The binding site on H/ACA ribonucleoprotein complex subunit 2 posed a mixed chemical problem. Exposed leucine and isoleucine side chains lay along a helix, bordered by acidic and basic residues and by loops with accessible backbone groups. A binder had to cover the nonpolar surface while accommodating polar neighbours that are costly to separate from water.

Target sequence: MSEENVAWPLADAALTQEILDLLQSATHIRQSKKGANEVTKALNRGTCEIAILAADTEPLAILLHIPLLCEDKGTPYVYVPSKSLLGRACGVSRSVIAASINSNEASELAGQIKALRDKVERLAI

The starting design was a three-helix minibinder of 65 residues: QLSPREQRRRFREFALRELERLLDDPERMRRARAIALEYDDDFDEEEFREKARAEREAYERAARQ

Predicted starting complex, target first:
Amino acid sequence: MSEENVAWPLADAALTQEILDLLQSATHIRQSKKGANEVTKALNRGTCEIAILAADTEPLAILLHIPLLCEDKGTPYVYVPSKSLLGRACGVSRSVIAASINSNEASELAGQIKALRDKVERLAI
Amino acid sequence: QLSPREQRRRFREFALRELERLLDDPERMRRARAIALEYDDDFDEEEFREKARAEREAYERAARQ
């Protein structure tokens, strides 16, 4: 059972699919990181463009410092509902509770990353 | 329906309270570390405590303005 929608902001089904598709693309070109510790490092270094968290993580407390850090850094963040699907987007068969899409201005994904950041930021307005 | 500003405030308060519960109970911390390791995460308890404490202090300063 998920806790009473305490994971905010939570992407709807359509946005979740957009997030996972872009993360999969980023993973293929090595422009992503997986794991709460790696996401934290990317945020501290300033290389994280979007942080993605799994709302069905239990206990959710093990990743709650990441949204707080994102707020401090001004980095967009969003929950998707399934850690299993997040893991698949990261190219692994295990669940992943947090992932980041990182900056690379030379990347073919730069436009898509900007568009997704804008959509995620609108969730908080 | 709550405004996004109010939703963010409630989320931050929830997050800080859950982190404090984890920091205050060594057994909960041990279980959380064991679970994090199942996700192949390099969970550093001291770093986690430091970050959680720092984020609480930042939030409390902003709230007092």

All structures and binding outcomes described here were predicted by computation, and none came from an assay. Each candidate was made from the best design so far, called the incumbent, and compared with it. All mutations were in the binder.

## Candidate 1: Tyr39Asp

Tyr39Asp, in helix 2, left predicted binding essentially unchanged. The tyrosine had rested against target Ile62, Lys83, Ser95 and Ile97, whereas the shorter aspartate reached only Ile97. Binder Leu22 gained contact with target Ile62, while binder Ile35 lost target Pro59. The contacts did not clearly explain why losing the ring cost so little. The starting design remained the incumbent.

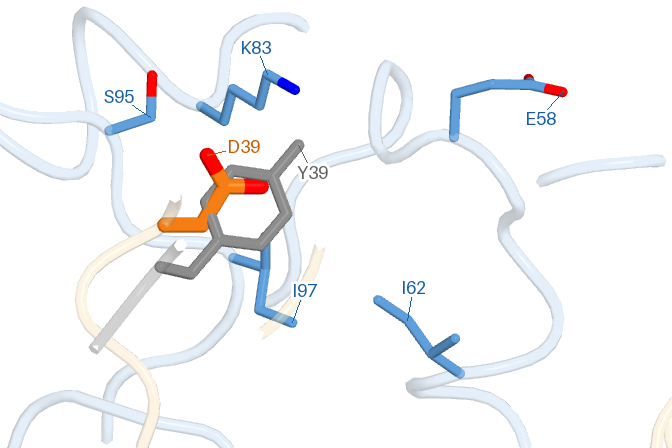
Tyr39Asp is shown with the old side chain in gray, the new one in orange, and target Glu58, Ile62, Lys83, Ser95 and Ile97 in blue. Only one of the repeated predictions is pictured each time, with dashes for its possible hydrogen bonds; only those that persist from model to model count as bonds in the text.

## Candidate 2: Ala32Leu/Asp40Arg

With Ala32Leu/Asp40Arg, the modelled interaction was about as strong as before. In helix 2, alanine had only grazed target Ile62, and leucine extended across target Pro59, Ala61 and Ile62. In the following loop, arginine replaced a salt bridge to target Arg94 with an approach between positive charges. Added nonpolar contact may have offset the repulsion, although neither mutation was tested alone. Neither was kept.

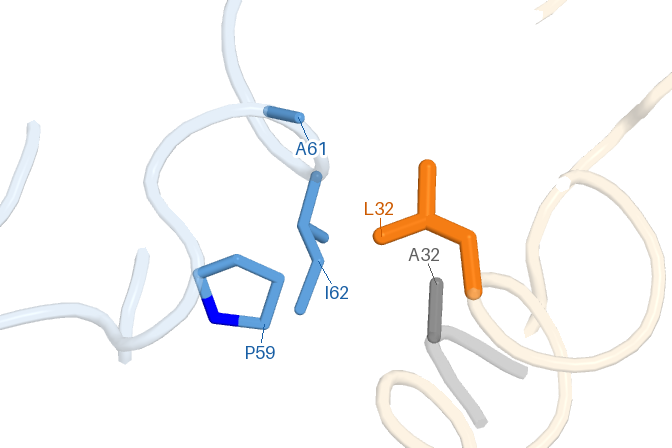
Ala32Leu is shown beside target Pro59, Ala61 and Ile62.

## Candidate 3: Leu19Thr/Lys51His

Leu19Thr/Lys51His made no appreciable difference to predicted binding. Leucine in helix 1 had spanned target Leu64 and His65, and the smaller threonine retained only Leu64. In helix 3, histidine turned the lysine's marginal contact with target Asn44 into a hydrogen bond and also met target Leu69. Binder Phe11 gained contacts too, so gains and losses may have balanced. The incumbent stayed in place.

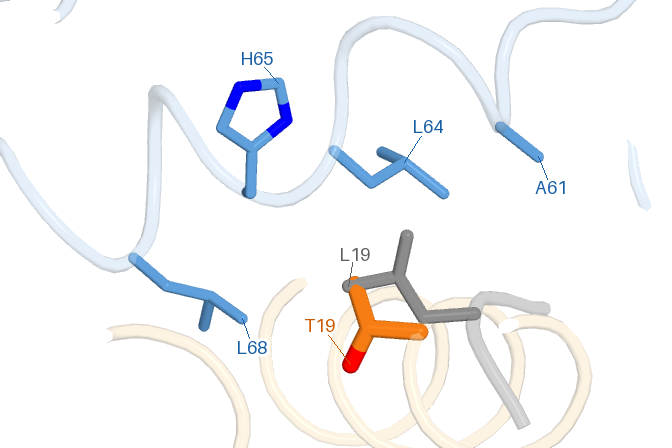
Leu19Thr is shown with target Ala61, Leu64, His65 and Leu68.

## Candidate 4: Arg12Tyr/Phe14Ala/Lys51Leu

Arg12Tyr/Phe14Ala/Lys51Leu was predicted to strengthen binding and became the incumbent. In helix 1, tyrosine preserved the arginine's contact with target Leu68 and also lay against target Glu71, while alanine at position 14 still touched target Val6, as phenylalanine had. In helix 3, a lysine that had scarcely reached target Asn44 gave way to a leucine against target His65.

Exchanging flexible, charged side chains for an aromatic ring and a hydrocarbon plausibly suited this leucine-rich target helix, since neither requires a charge to shed its water. No individual mutation could be credited, however.

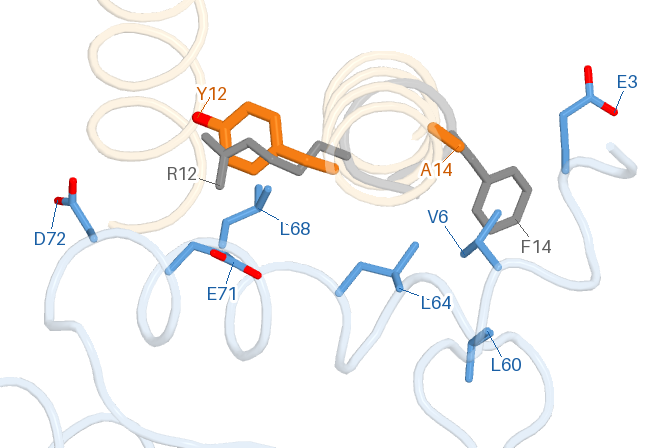
Arg12Tyr and Phe14Ala are shown among target residues including Val6, Leu64, Leu68 and Glu71.

## Candidate 5: Asp42Pro

Predicted binding was improved by Asp42Pro, which was carried forward. In the incumbent, this aspartate in the loop between helices 2 and 3 had only brushed target Asn37, whereas proline formed a backbone hydrogen bond to it. New hydrogen bonds also joined binder Tyr39 to the backbone of target Glu58, and binder Asp41 to target Asn37. Binder Phe48 gained contact with target Ile62, although binder Ala15 lost target Leu68.

Proline's ring restricts backbone rotation, so it probably held the loop in a shape that presented its neighbours to the target.

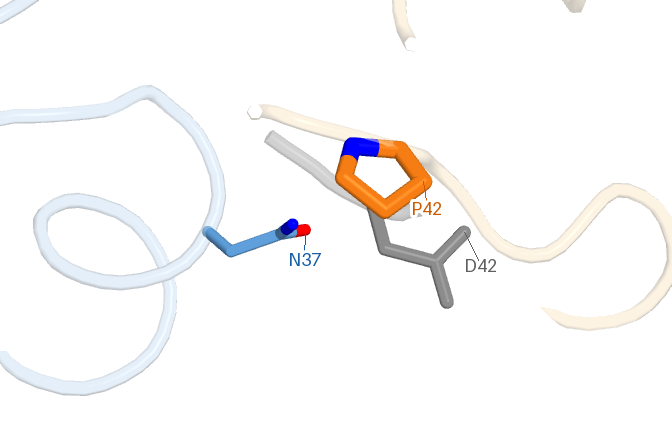
Asp42Pro is shown next to target Asn37.

## Candidate 6: Glu47Lys/Leu51Pro

Glu47Lys/Leu51Pro sharply reduced predicted binding and was discarded. Both sites were in helix 3. Glutamate 47 had lain at the fringe of target Thr40, and lysine found no consistent partner. Leucine 51 had contacted target His65 and Leu69 in the incumbent, but proline kept only His65. Binder Leu16, Glu18 and Leu19 also lost contacts with that target helix.

Proline lacks the amide hydrogen needed for helical hydrogen bonding, so distortion of helix 3 was a likely cause, though the charge reversal may have contributed.

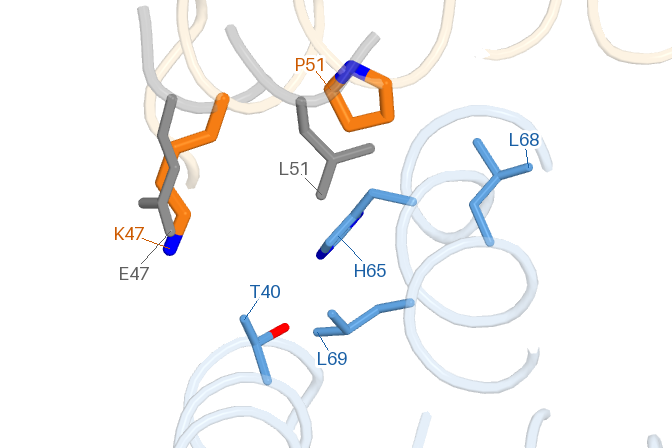
Leu51Pro and Glu47Lys are shown with target Thr40, His65, Leu68 and Leu69.

## Candidate 7: Pro4Ala/Arg21Glu/Pro42Asp

After Pro4Ala/Arg21Glu/Pro42Asp, the modelled interaction became much weaker, and the incumbent was retained. Alanine near the start of helix 1 touched target Ile125 just as proline had. Further along, glutamate lost the hydrogen bond that arginine had made to target Ser2.

Aspartate 42 kept the backbone hydrogen bond to target Asn37, but the neighbouring bonds gained by binder Tyr39 and Asp41 in candidate 5 disappeared. This fitted a role for proline in organizing the loop, without separating it from the other mutations.

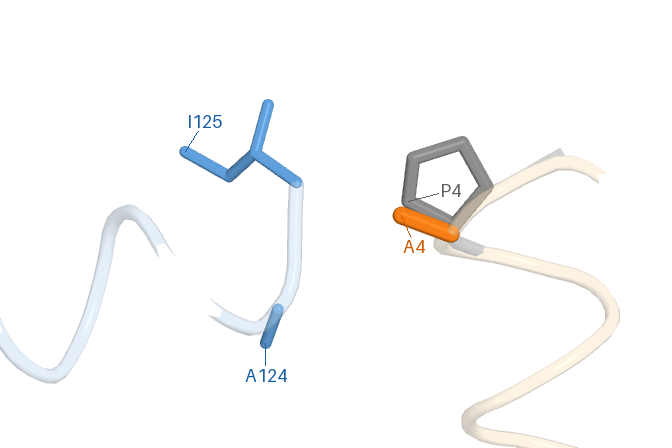
Pro4Ala is shown beside target Ala124 and Ile125.

## Candidate 8: Pro4Leu/Phe43Leu

Pro4Leu/Phe43Leu was predicted to weaken binding greatly and was not kept. At position 4, contact shifted from target Ile125 to Ala124. In the loop, leucine 43 still met target Ile62, as phenylalanine had, but binder Tyr39 lost its hydrogen bond to the backbone of target Glu58. The larger ring may have supported the loop's shape, although these modest contact changes did not fully account for so large a loss.

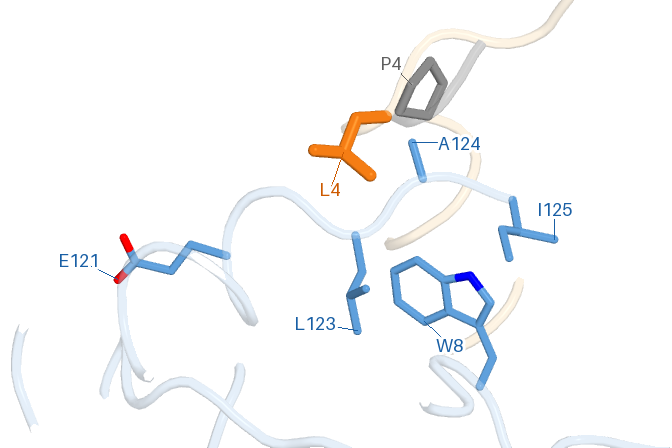
Pro4Leu is shown with target Trp8, Glu121, Leu123, Ala124 and Ile125.

## Candidate 9: Leu22Ile/Tyr39Gly

Leu22Ile/Tyr39Gly reduced predicted binding severely and was set aside. In the incumbent, binder Leu22 had touched target Ala61, while binder Tyr39 had lain against target Ile62, Lys83 and Ile97 and bonded to the Glu58 backbone. The candidate could not be placed reliably on the target, so its contacts were unknown.

Because aspartate had been tolerated at position 39 in the starting design, loss of the ring was an incomplete explanation. Glycine may have loosened helix 2, or the tyrosine may have mattered more once the loop held proline. The β-branched isoleucine could also have fitted poorly in helix 1.

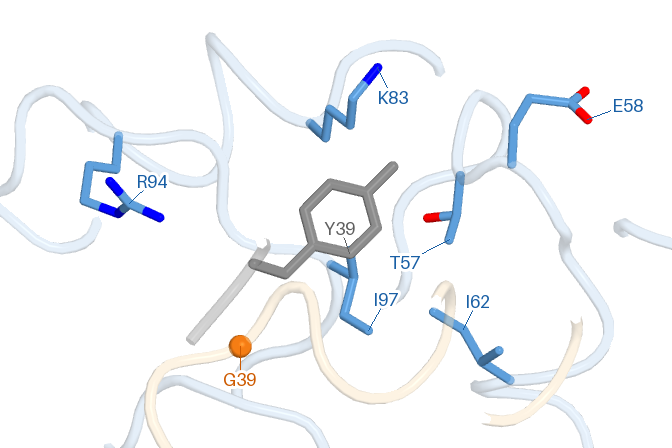
Tyr39Gly is laid onto the incumbent's pose, near target residues including Glu58, Ile62, Lys83 and Ile97.

## Candidate 10: Tyr12Trp

Tyr12Trp alone made the modelled interaction far weaker, so tyrosine was retained. Tryptophan contacted the same target residues, Leu68 and Glu71, and binder Glu55 gained contact with target Leu69. The contacts therefore did not explain the loss. The bulkier indole may have fitted less well than a phenol at this boundary between nonpolar and acidic surface.

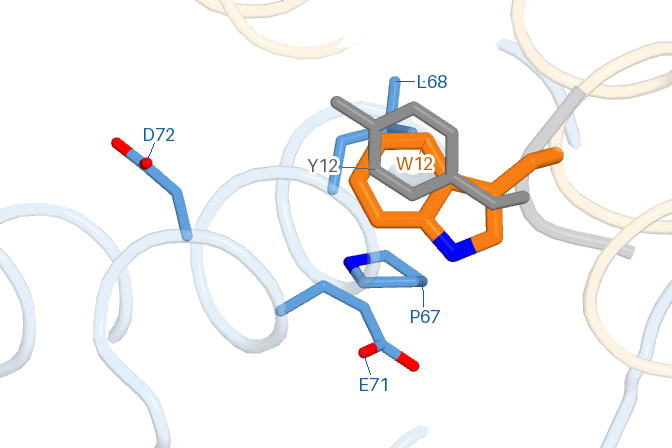
Tyr12Trp is shown against target Pro67, Leu68, Glu71 and Asp72.

## Candidate 11: Arg21Glu/Tyr39Gly/Glu55Thr

Predicted binding was greatly reduced by Arg21Glu/Tyr39Gly/Glu55Thr, and the incumbent stood. No dependable bound arrangement emerged. The mutations removed the arginine that had bonded to target Ser2, the tyrosine that had reached target Glu58, Ile62, Lys83 and Ile97, and a helix 3 glutamate beside target Leu68 and Asp72. Both Arg21Glu and Tyr39Gly had appeared in earlier candidates with large losses, which cast suspicion on them, but neither was isolated.

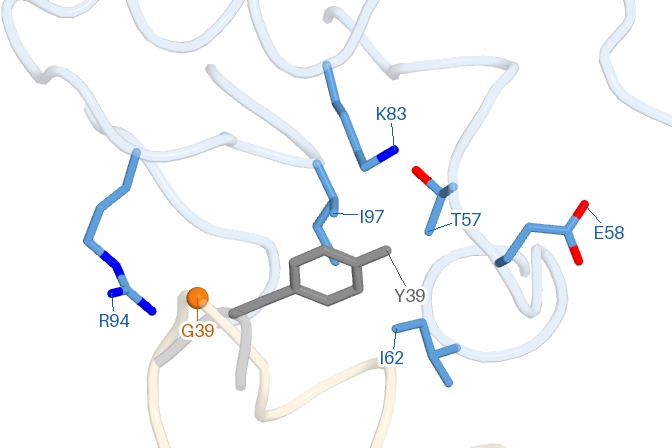
Tyr39Gly is superimposed on the incumbent's pose with target Thr57, Glu58, Ile62, Lys83, Arg94 and Ile97.

## Candidate 12: Pro42Asn

Pro42Asn was predicted to weaken binding substantially and was dropped. Asparagine made only glancing contact with target Asn37, and the backbone hydrogen bond was lost. So were the interactions that binder Tyr39, Asp41 and Phe48 had gained with target Glu58, Asn37 and Ile62 when proline was introduced. Since asparagine is neutral, proline's advantage over aspartate probably came from its constrained backbone more than from removal of a charge.

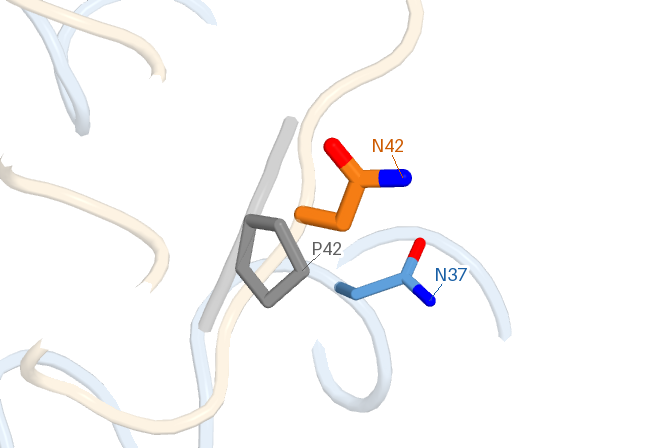
Pro42Asn is shown beside target Asn37.

## Candidate 13: Ala32Trp/Phe48Met

With Ala32Trp/Phe48Met, the modelled interaction got much weaker, and neither mutation was kept. Alanine 32 had been at the edge of target Pro59 and Ile62, and tryptophan settled against Ile62. Phenylalanine 48 in helix 3 had covered target Ile62 and His65, whereas methionine only skimmed His65.

Binder Tyr39 lost its hydrogen bond to target Glu58, and binder Asp41 and Pro42 lost bonds to target Asn37. Crowding by tryptophan, removal of the phenyl ring, or both may have displaced the loop.

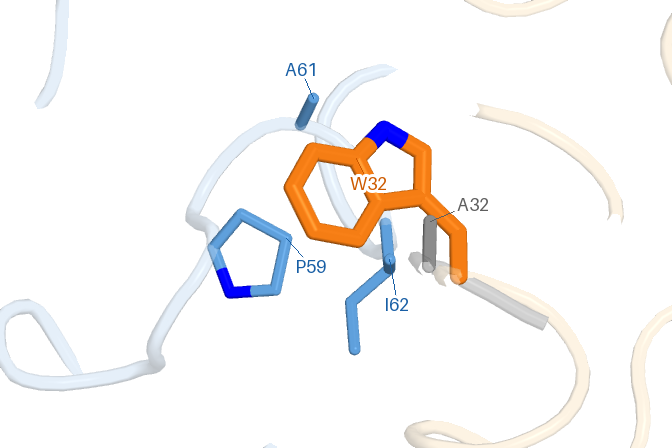
Ala32Trp is shown with target Pro59, Ala61 and Ile62.

## Candidate 14: Phe43Asp

Phe43Asp caused a large reduction in predicted binding and was rejected. The loop phenylalanine had leaned on target Ile62, and the aspartate variant yielded no trustworthy model of the complex. A short carboxylate would be expected to cover an isoleucine poorly and to be costly to bury. Together with candidate 8, this suggested that the position needed a large nonpolar side chain.

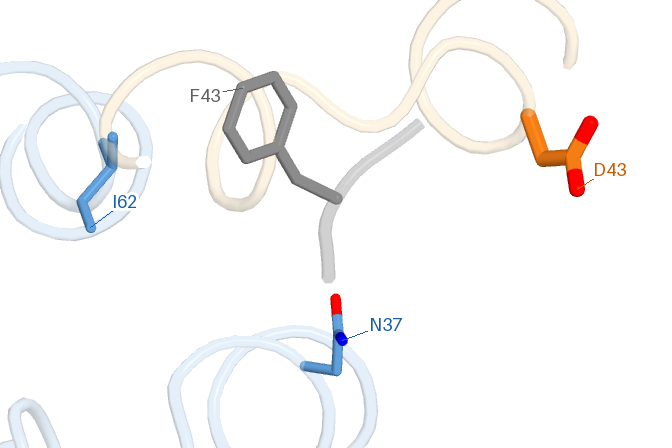
Phe43Asp is overlaid on the incumbent's pose beside target Asn37 and Ile62.

## Candidate 15: Pro4Ala/Ala15Ser

Pro4Ala/Ala15Ser improved predicted binding and became the incumbent. Both helix 1 positions kept their partners, with residue 4 against target Ile125 and residue 15 against target Leu64. Binder Arg8 gained contact with target Ala124, perhaps through a small adjustment of the helix, but the contacts otherwise offered little explanation. The result made Pro4Ala an unlikely cause of the loss in candidate 7.

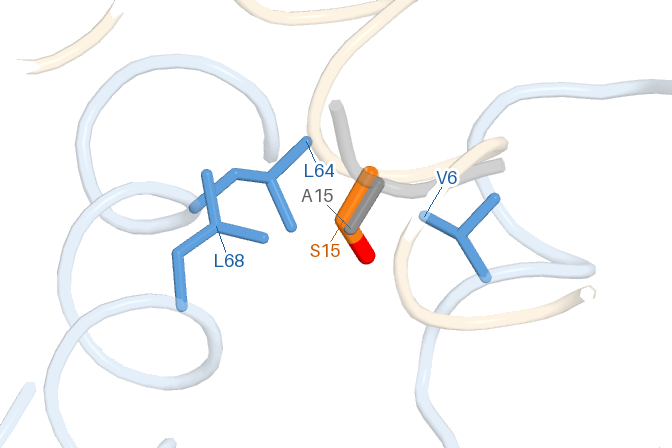
Ala15Ser is shown with target Val6, Leu64 and Leu68.

## Candidate 16: Ile35Ala/Glu55Ser

Ile35Ala/Glu55Ser made the modelled interaction stronger, and both mutations were kept. In helix 2, alanine gave up most of the isoleucine's contact with target Pro59. In helix 3, glutamate had touched target Leu68 while holding its negative charge near target Asp72, and serine hardly reached either. Binder Tyr12 gained a hydrogen bond to target Asp72, and binder Tyr39 gained contact with target Thr57.

Relief of charge repulsion was a plausible reason, although its effect could not be separated from that of Ile35Ala. Glu55Thr had removed the same charge in candidate 11, where the accompanying mutations may have masked any benefit.

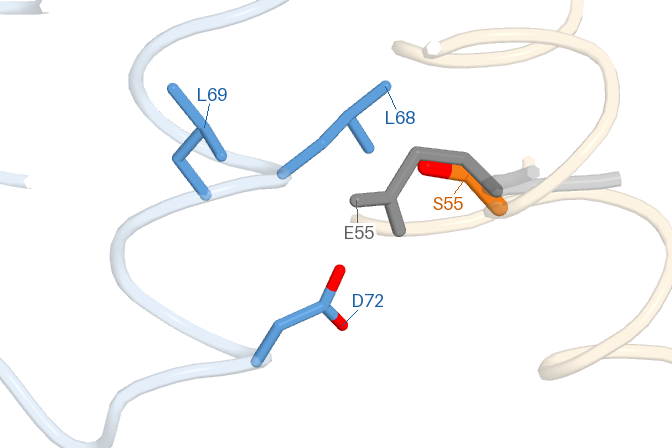
Glu55Ser is shown near target Leu68, Leu69 and Asp72.

## The final design and the target's preferences

Candidate 16 was the best design overall, with a confidently modelled interface and predicted binding far stronger than at the start. It carried Pro4Ala/Arg12Tyr/Phe14Ala/Ala15Ser/Ile35Ala/Asp42Pro/Lys51Leu/Glu55Ser.

Final sequence: QLSAREQRRRFYEASLRELERLLDDPERMRRARAAALEYDDPFDEEEFRELARASREAYERAARQ

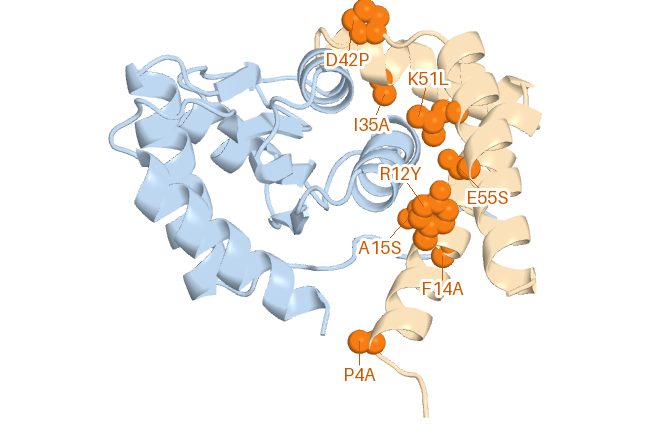
The final complex is shown with the target in pale blue, the binder in pale orange, and side chains that differ from the start as orange spheres.

The predictions favored largely nonpolar coverage of the target helix running from Ala61 to Leu69, supplied by binder Leu16, Leu19, Leu22, Phe43, Phe48 and Leu51. At its acidic end, they favored tyrosine at binder position 12, which combined ring contact with a hydrogen bond to target Asp72. Binder Arg8 and Phe11 lay against target Trp8, with Arg8 also forming a salt bridge to target Glu71, although neither was varied.

Toward the target's loops, the predictions favored proline at binder position 42, which appeared to position binder Tyr39 and Asp41 for hydrogen bonds to target Glu58, Ala36 and Asn37. Small side chains suited binder positions 4, 14, 15, 35 and 55, though all were tested only in combination.

The clearest substitutions to avoid in the binder were tryptophan at 12, aspartate or asparagine at 42, and aspartate at 43. On evidence from combined mutations, the predictions also disfavored glycine at 39, glutamate at 21, proline within helix 3, tryptophan at 32 paired with methionine at 48, and an acidic side chain facing target Asp72.